Sequence changes in a nanobody against a bacterial DUF503 domain-containing protein

Target, the DUF503 domain-containing protein: MVVGSGLIELWIVESRSLKEKRGVLKRILQRTRNAFNVSIAEIGENDSWKRAKVGFCVVGNDTRYINGKVDHILSFIEDLQLAEILDSRIEIVSLSDAMPHVDDSAGKYGLE

Starting nanobody binder, numbered sequentially along the chain: EVQLVESGGGLVQPGRSLTLSCAASGFTVENTLLGWYRQAPGKQRELVAAIKGERTLYADSVKGRFTISRDNAKNSIYLQMNSLRPEDTALYYCAAVERGADRKTYWGQGTQVTVSS

Co-folded model of the target and the binder:
């Protein structure tokens, strides 16, 4: 079993209030859930009305497939043109005793 | 080859102004997410300001004092820093976020800003 997870920081460019930020963020989360089999949510309590942190994860059988899925999710969020990704941190982990730990073999998102 | 070169740092007294410049090569700045970050000794690097297109973002600690701008003809971004305070003392970095499969952030070498009496 391979788990891909990401933490992203978004700049919600059109936001002028906490209410507007929440509305735009809700749209981003909902559209992403509709397009992918992904668990995605806002992370932490940020008091900035222009920035938000979002966490997501996906599960699959294959590290290469999960790397591609993570890339696709990130590109999808950017292509919504509702926010800019300021930063992203990706972790890909194997959870099988029959497989090595995910380190330098996990593709471009591998962590040590 | 993507390259970012900062300049304009220095030692200034509190209340004075500085302008930082970041010259970019290997890509065009017009449609790129770029920003200024700073790192004081013993602290984590923090975002100061960002720009993409006509849109700007500022950290709360610099709002009203700092202005980010872009000059497409010179392929450069700038940070105008007014009303400088000792707590603005840091190494200032220019950064560019490239879209694509690798989603790489490019960093300059940094320029030192020191605000002291």

Every structure and every effect on binding described here comes from computation, not from experiment.

1. In the binder's CDR3, R99 rests against target E78 and forms a salt bridge with target D79. Is R99S a neutral change as far as binding goes? Prediction: Yes, roughly neutral. Serine only grazes E78 and loses the salt bridge, which suggests that this charge pair contributes little. The starting design remains the parent sequence.

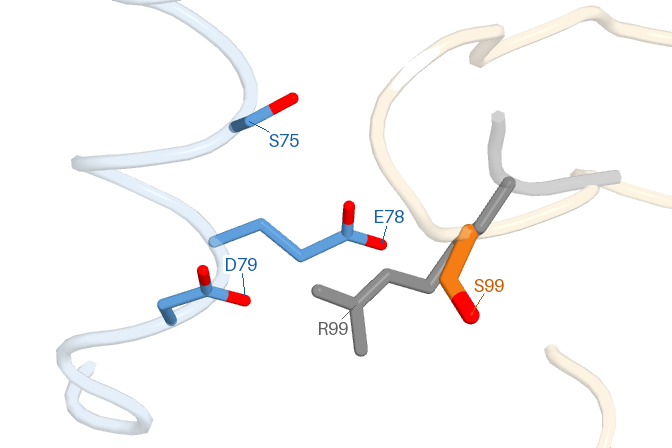
R99S beside target S75, E78 and D79, with the old side chain in gray, the new one in orange and target residues in blue. Here and below, any dashes link polar atoms that lie close in one sampled model; only those that persist from model to model count as bonds in the text.

2. In CDR2, I51 brushes target W11, R55 lies against target W11 and V13 and pairs with E14, and L57 contacts target W11, K50, R51 and L86. Could I51A, R55N and L57Y cost the binder some of its grip? Prediction: Yes, the grip loosens. The variant cannot be placed reliably on the target, so its contacts offer no explanation. None of the changes is kept.

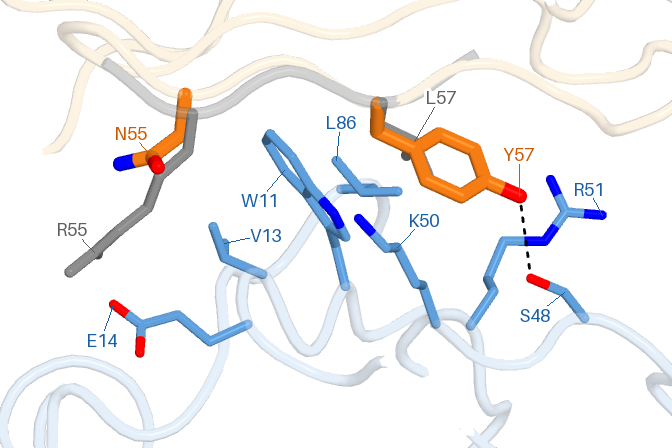
L57Y and R55N with target W11, V13, E14, K50, R51 and L86.

3. Binder R55 touches target W11, V13 and E14, while D102 in CDR3 just reaches target K108. True or false: with R55Y and D102F, the binder no longer binds as well as the parent sequence? Prediction: False; it binds about as well. Tyrosine lies across W11, V13 and E14, perhaps making up for the lost salt bridge to E14, while F102 finds no stable partner. The parent sequence stands.

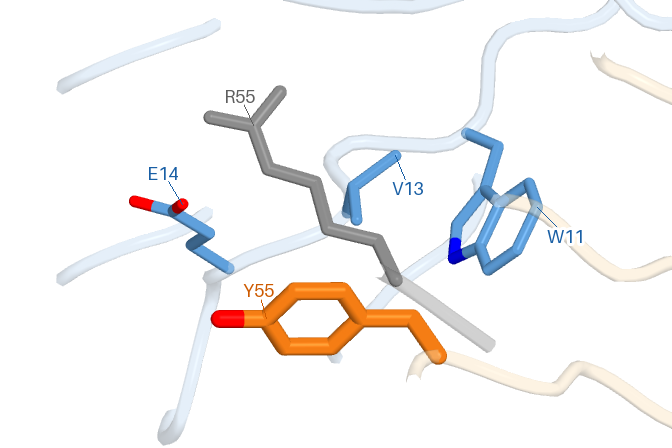
R55Y with target W11, V13 and E14.

4. L33 in CDR1 sits against target W11 and L86, whereas A101 in CDR3 has no lasting contact. Do L33R and A101G sacrifice binding strength? Prediction: Yes, strength is sacrificed. No dependable bound structure emerges. A charged arginine may suit that hydrophobic patch poorly, but glycine could also loosen the loop. Both changes are dropped.

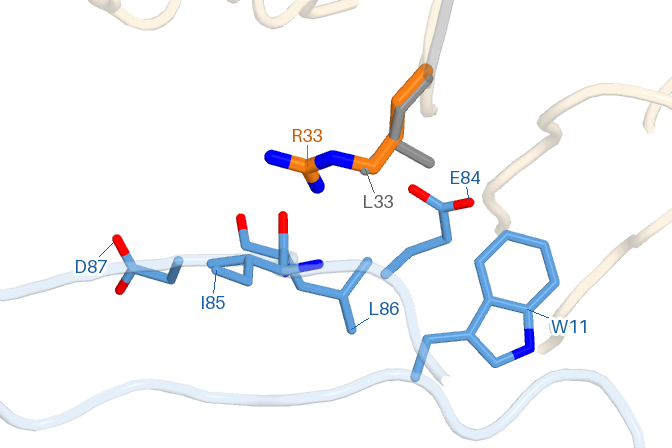
L33R, with the variant laid onto the earlier design's pose, near target W11, E84, I85, L86 and D87.

5. Binder R55 contacts target W11, V13 and E14, and V97 in CDR3 only skims target I85 and L86. Do R55Y and V97K together favour or disfavour binding? Prediction: They favour it. Y55 again covers W11, V13 and E14, while K97 forms a salt bridge with target E78 and a hydrogen bond to the backbone of I85. Lysine's long, charged side chain makes bonds that valine cannot, a plausible source of the gain, though V97K is not tested alone. Both changes enter the parent sequence.

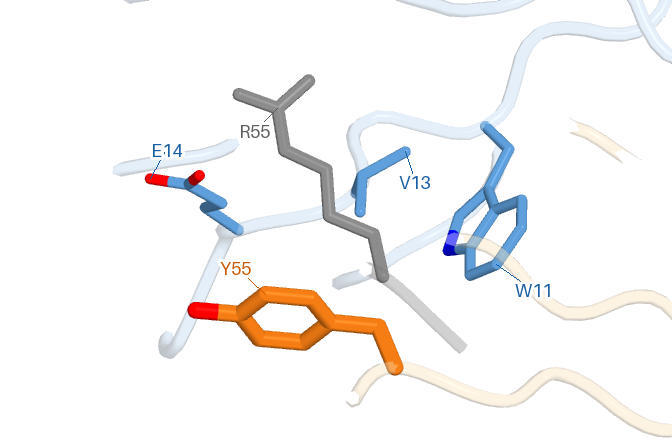
R55Y beside target W11, V13 and E14.

6. I51 in CDR2 makes only glancing contact with target W11. Is I51L a neutral change for binding? Prediction: No, it's beneficial. Leucine touches W11 just as lightly, so the contacts do not explain the improvement. I51L is carried forward.

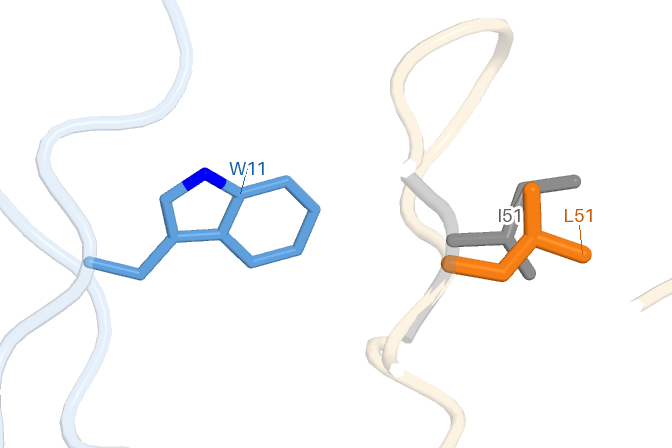
I51L with target W11.

7. In CDR3, D102 now has no stable contact, while R103 leans on target E78 and forms a salt bridge with D79. Could D102F and R103G cost the binder some of its grip? Prediction: Yes, the grip loosens. F102 merely brushes target S75, G103 holds nothing, and binder K97 loses its hydrogen bond to target I85. A new backbone hydrogen bond from binder A101 to target S75 apparently cannot offset these losses. The parent sequence is retained.

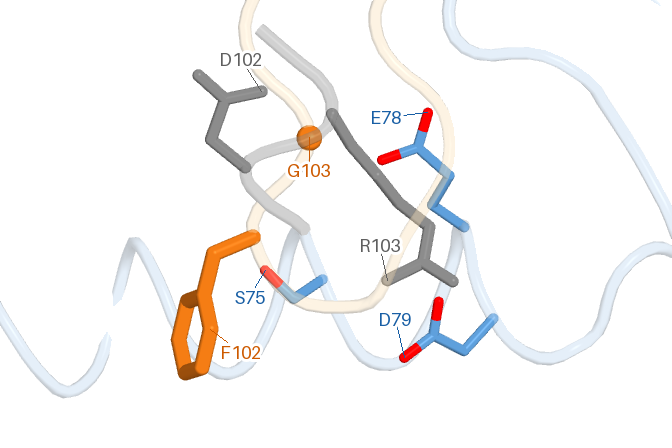
R103G and D102F with target S75, E78 and D79.

8. Binder R103 sits against the acidic target pair E78 and D79. True or false: with R103K, the binder no longer binds as well as the parent sequence? Prediction: False; it binds about as well. Lysine preserves the E78 contact and the D79 salt bridge and adds a hydrogen bond to target S75. Either positive side chain seems to serve in this arrangement of the loop, and the parent sequence keeps arginine.

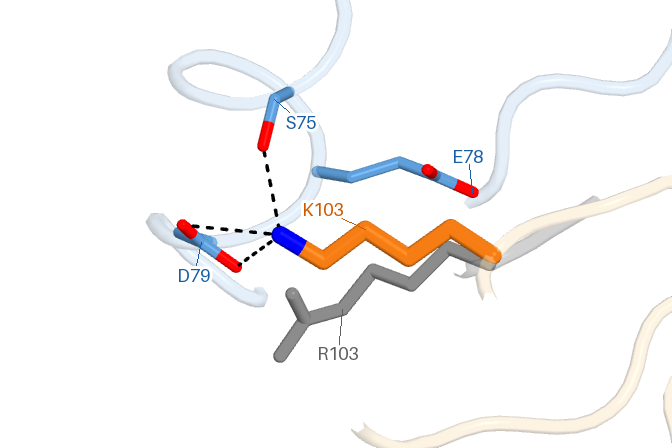
R103K with target S75, E78 and D79.

9. K52 in CDR2 lies along target W11 and E84, forming a salt bridge with the latter. Does K52N sacrifice binding strength? Prediction: Yes, a great deal of it. Asparagine still meets W11 and hydrogen-bonds to E84, but it is shorter and uncharged. The likely lesson is that a neutral hydrogen bond cannot replace this particular charge pair. K52 stays.

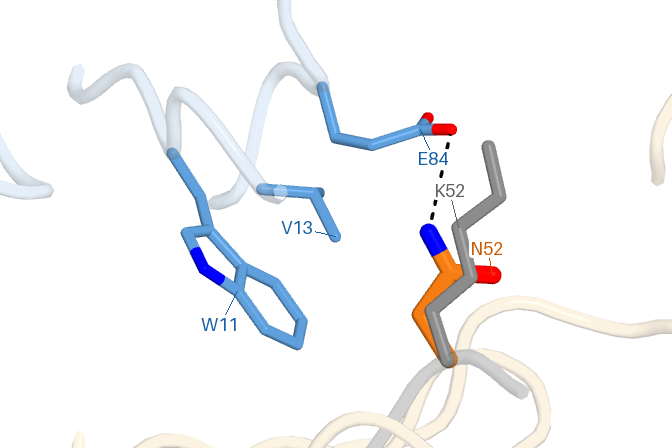
K52N with target W11, V13 and E84.

10. In CDR3, R103 engages target E78 and D79, while D102 and K104 have no settled partners. Do D102F, R103G and K104F favour or disfavour binding? Prediction: They favour it. F102 now nestles among target L74, S75, E78 and I85, and its backbone hydrogen-bonds to target S88. G103 skims target I85, L86 and D87, F104 rests on L86, and binder K97 gains a salt bridge to target E84. Some framework contacts go, including the hydrogen bond from binder Y37 to target L86. Only K104F separates this variant from that of trial 7, so it makes the difference in this setting, perhaps by anchoring the loop where F102 can bury its ring. All three changes join the parent sequence.

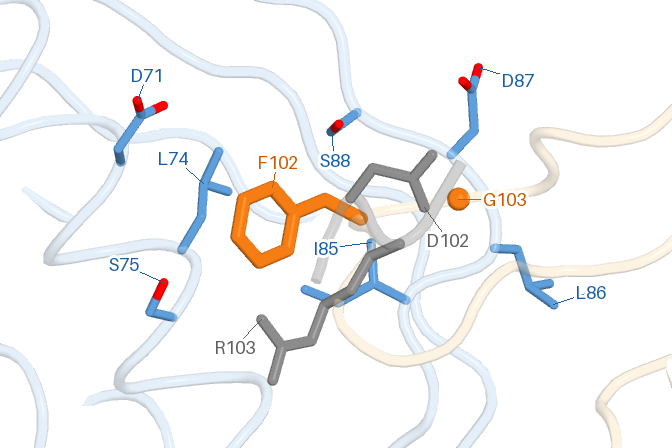
D102F and R103G, with the old binder laid onto the new pose, near target L74, S75, I85, L86, D87 and S88.

11. Binder K97 bonds to target E78, E84 and I85, F102 sits among target L74, S75, E78 and I85, and G103 grazes target I85 to D87. Are K97M, F102I and G103D neutral as far as binding goes? Prediction: No, they're highly detrimental. Methionine loses the salt bridges and the hydrogen bond, and isoleucine retains only L74, although D103 hydrogen-bonds to target S88. Lost charge pairing and reduced packing may both matter, but their shares cannot be separated. The changes are discarded.

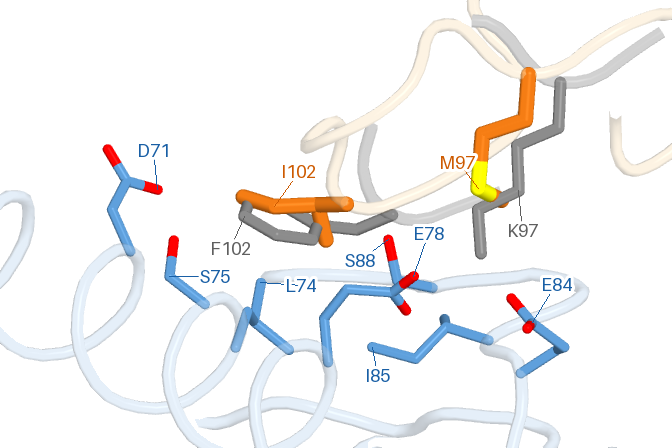
F102I and K97M with target L74, S75, E78, E84, I85 and S88.

12. T56 in CDR2 hydrogen-bonds through its backbone to target K50. Could T56F cost the binder some of its grip? Prediction: No, the grip stays much as before. Phenylalanine makes the same backbone bond and adds no contact, so the side chain probably matters little here. The parent sequence keeps T56.

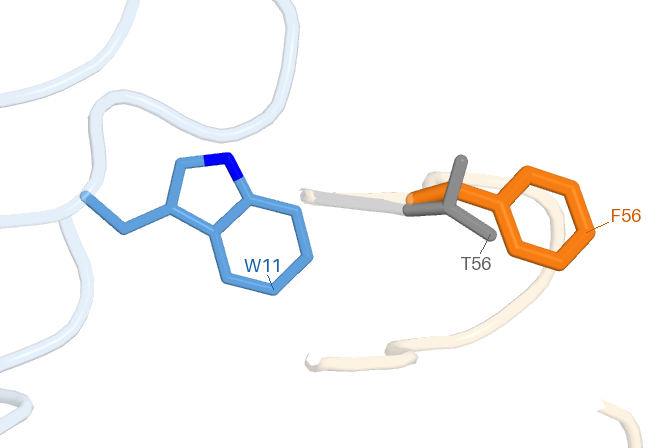
T56F with target W11.

13. In CDR3, K97 pairs with target E78 and E84, F102 lies between the target's L74 helix and I85 strand, and F104 covers target L86. True or false: with K97V, F102H and F104K, the binder no longer binds as well as the parent sequence? Prediction: True, it binds far less well. V97 scarcely reaches I85, the more polar H102 engages only target S75, and K104 has no firm contact. Some framework bonds return, but they seem a poor exchange for the combined loss of K97's salt bridges and the phenylalanine packing. The parent sequence is unchanged.

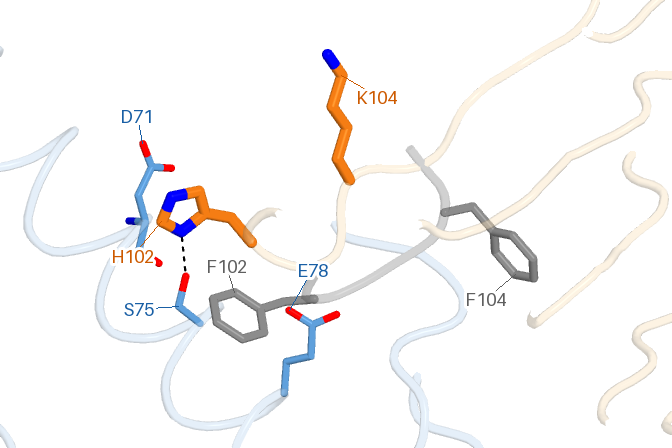
F102H and F104K, with the old binder laid onto the new pose, near target D71, S75 and E78.

14. In CDR2, A50 touches target W11 and Y55 spans target W11, V13 and E14, while G103 in CDR3 passes close to target I85 to D87. Do A50M, Y55N and G103N sacrifice binding strength? Prediction: Yes, strength is lost. M50 reaches target L86 as well as W11, N55 gives up E14, and N103 has no stable partner. Binder F102 also loses its contact with I85 and a hydrogen bond to target S88. Replacing the flexible glycine may unseat its neighbour, though the CDR2 changes could contribute too. None is adopted.

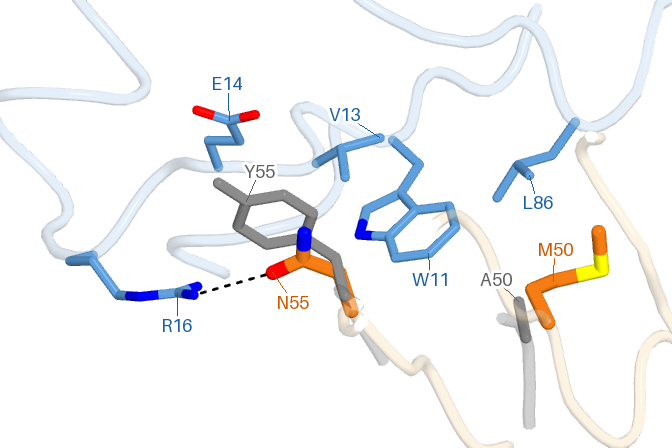
Y55N and A50M with target W11, V13, E14, R16 and L86.

15. Binder L51 brushes target W11, and Y55 lies across target W11, V13 and E14. Do L51I and Y55G favour or disfavour binding? Prediction: They do neither to any clear degree. I51 still brushes W11, and G55 keeps only faint contact with W11 and V13. The tyrosine ring therefore appears dispensable here. The contacts do not explain why undoing the change from trial 6 carries no evident cost in this pair. The parent sequence stays as it is.

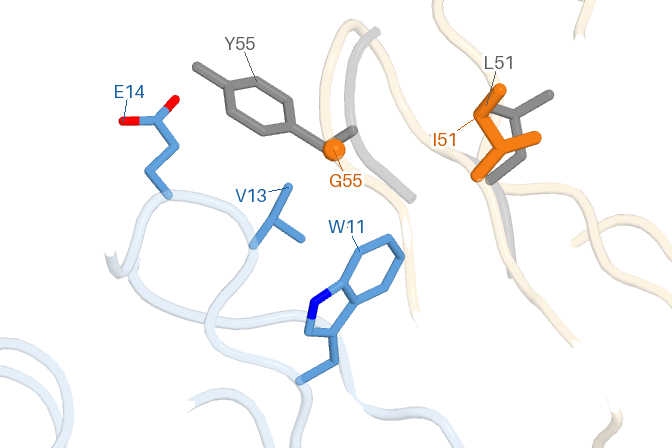
Y55G and L51I with target W11, V13 and E14.

16. Binder Y55 covers target W11, V13 and E14, and G103 skirts the target strand at I85 to D87. Are Y55E and G103R neutral for binding? Prediction: No, they're detrimental. E55 forms salt bridges with target R16 and K50, and R103 with target D71. However, binder T56 and L57 lose their hold on K50, and binder F102 shifts from target I85 towards D71. The new charge pairs may come at the expense of more useful contacts, and neither change is kept.

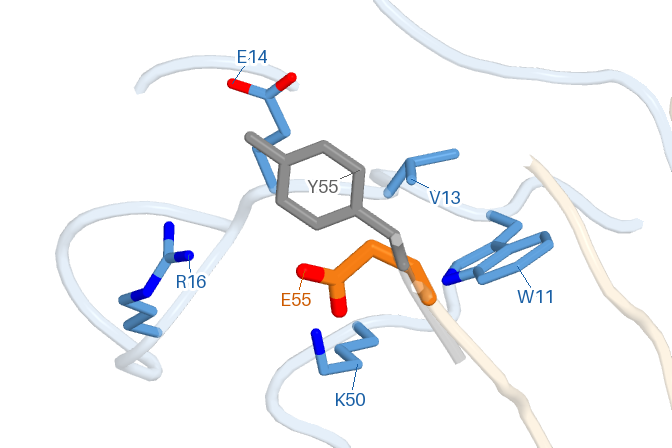
Y55E with target W11, V13, E14, R16 and K50.

The best design overall comes from trial 10. It carries I51L, R55Y, V97K, D102F, R103G and K104F, and is predicted to bind far better than the starting nanobody, with moderate confidence in the modelled interface.

Final sequence: EVQLVESGGGLVQPGRSLTLSCAASGFTVENTLLGWYRQAPGKQRELVAALKGEYTLYADSVKGRFTISRDNAKNSIYLQMNSLRPEDTALYYCAAKERGAFGFTYWGQGTQVTVSS

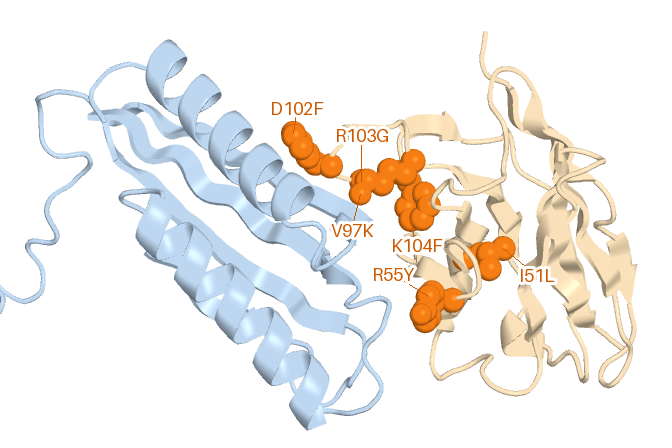
The whole final complex, with the target in pale blue, the binder in pale orange and side chains that differ from the start as orange spheres.

What does this target want from a binder? The predictions favour positive side chains facing target E78 and E84, supplied by binder K52 and K97. The evidence is clearest for K52, since position 97 only ever changes alongside others. They also favour phenylalanine at binder 102, between the target's helix and strand, and at 104, over target L86, with glycine in between. These work as a set, because D102F and R103G without K104F weaken predicted binding. Binder L33, A50 and L57 provide a nonpolar surround for target W11, and leucine at binder 51 helps in at least one setting. The side chains at binder 55, 56 and 99 appear more forgiving.

The predictions argue against trading the charge of K52 for a neutral amide, replacing K97 and F102 together, or combining changes that disturb L33 or L57. Once both phenylalanines are present, every variant that replaces G103 fares worse, though always with other changes. Extra salt bridges are not expected to help if they come with the loss of existing packing and backbone bonds.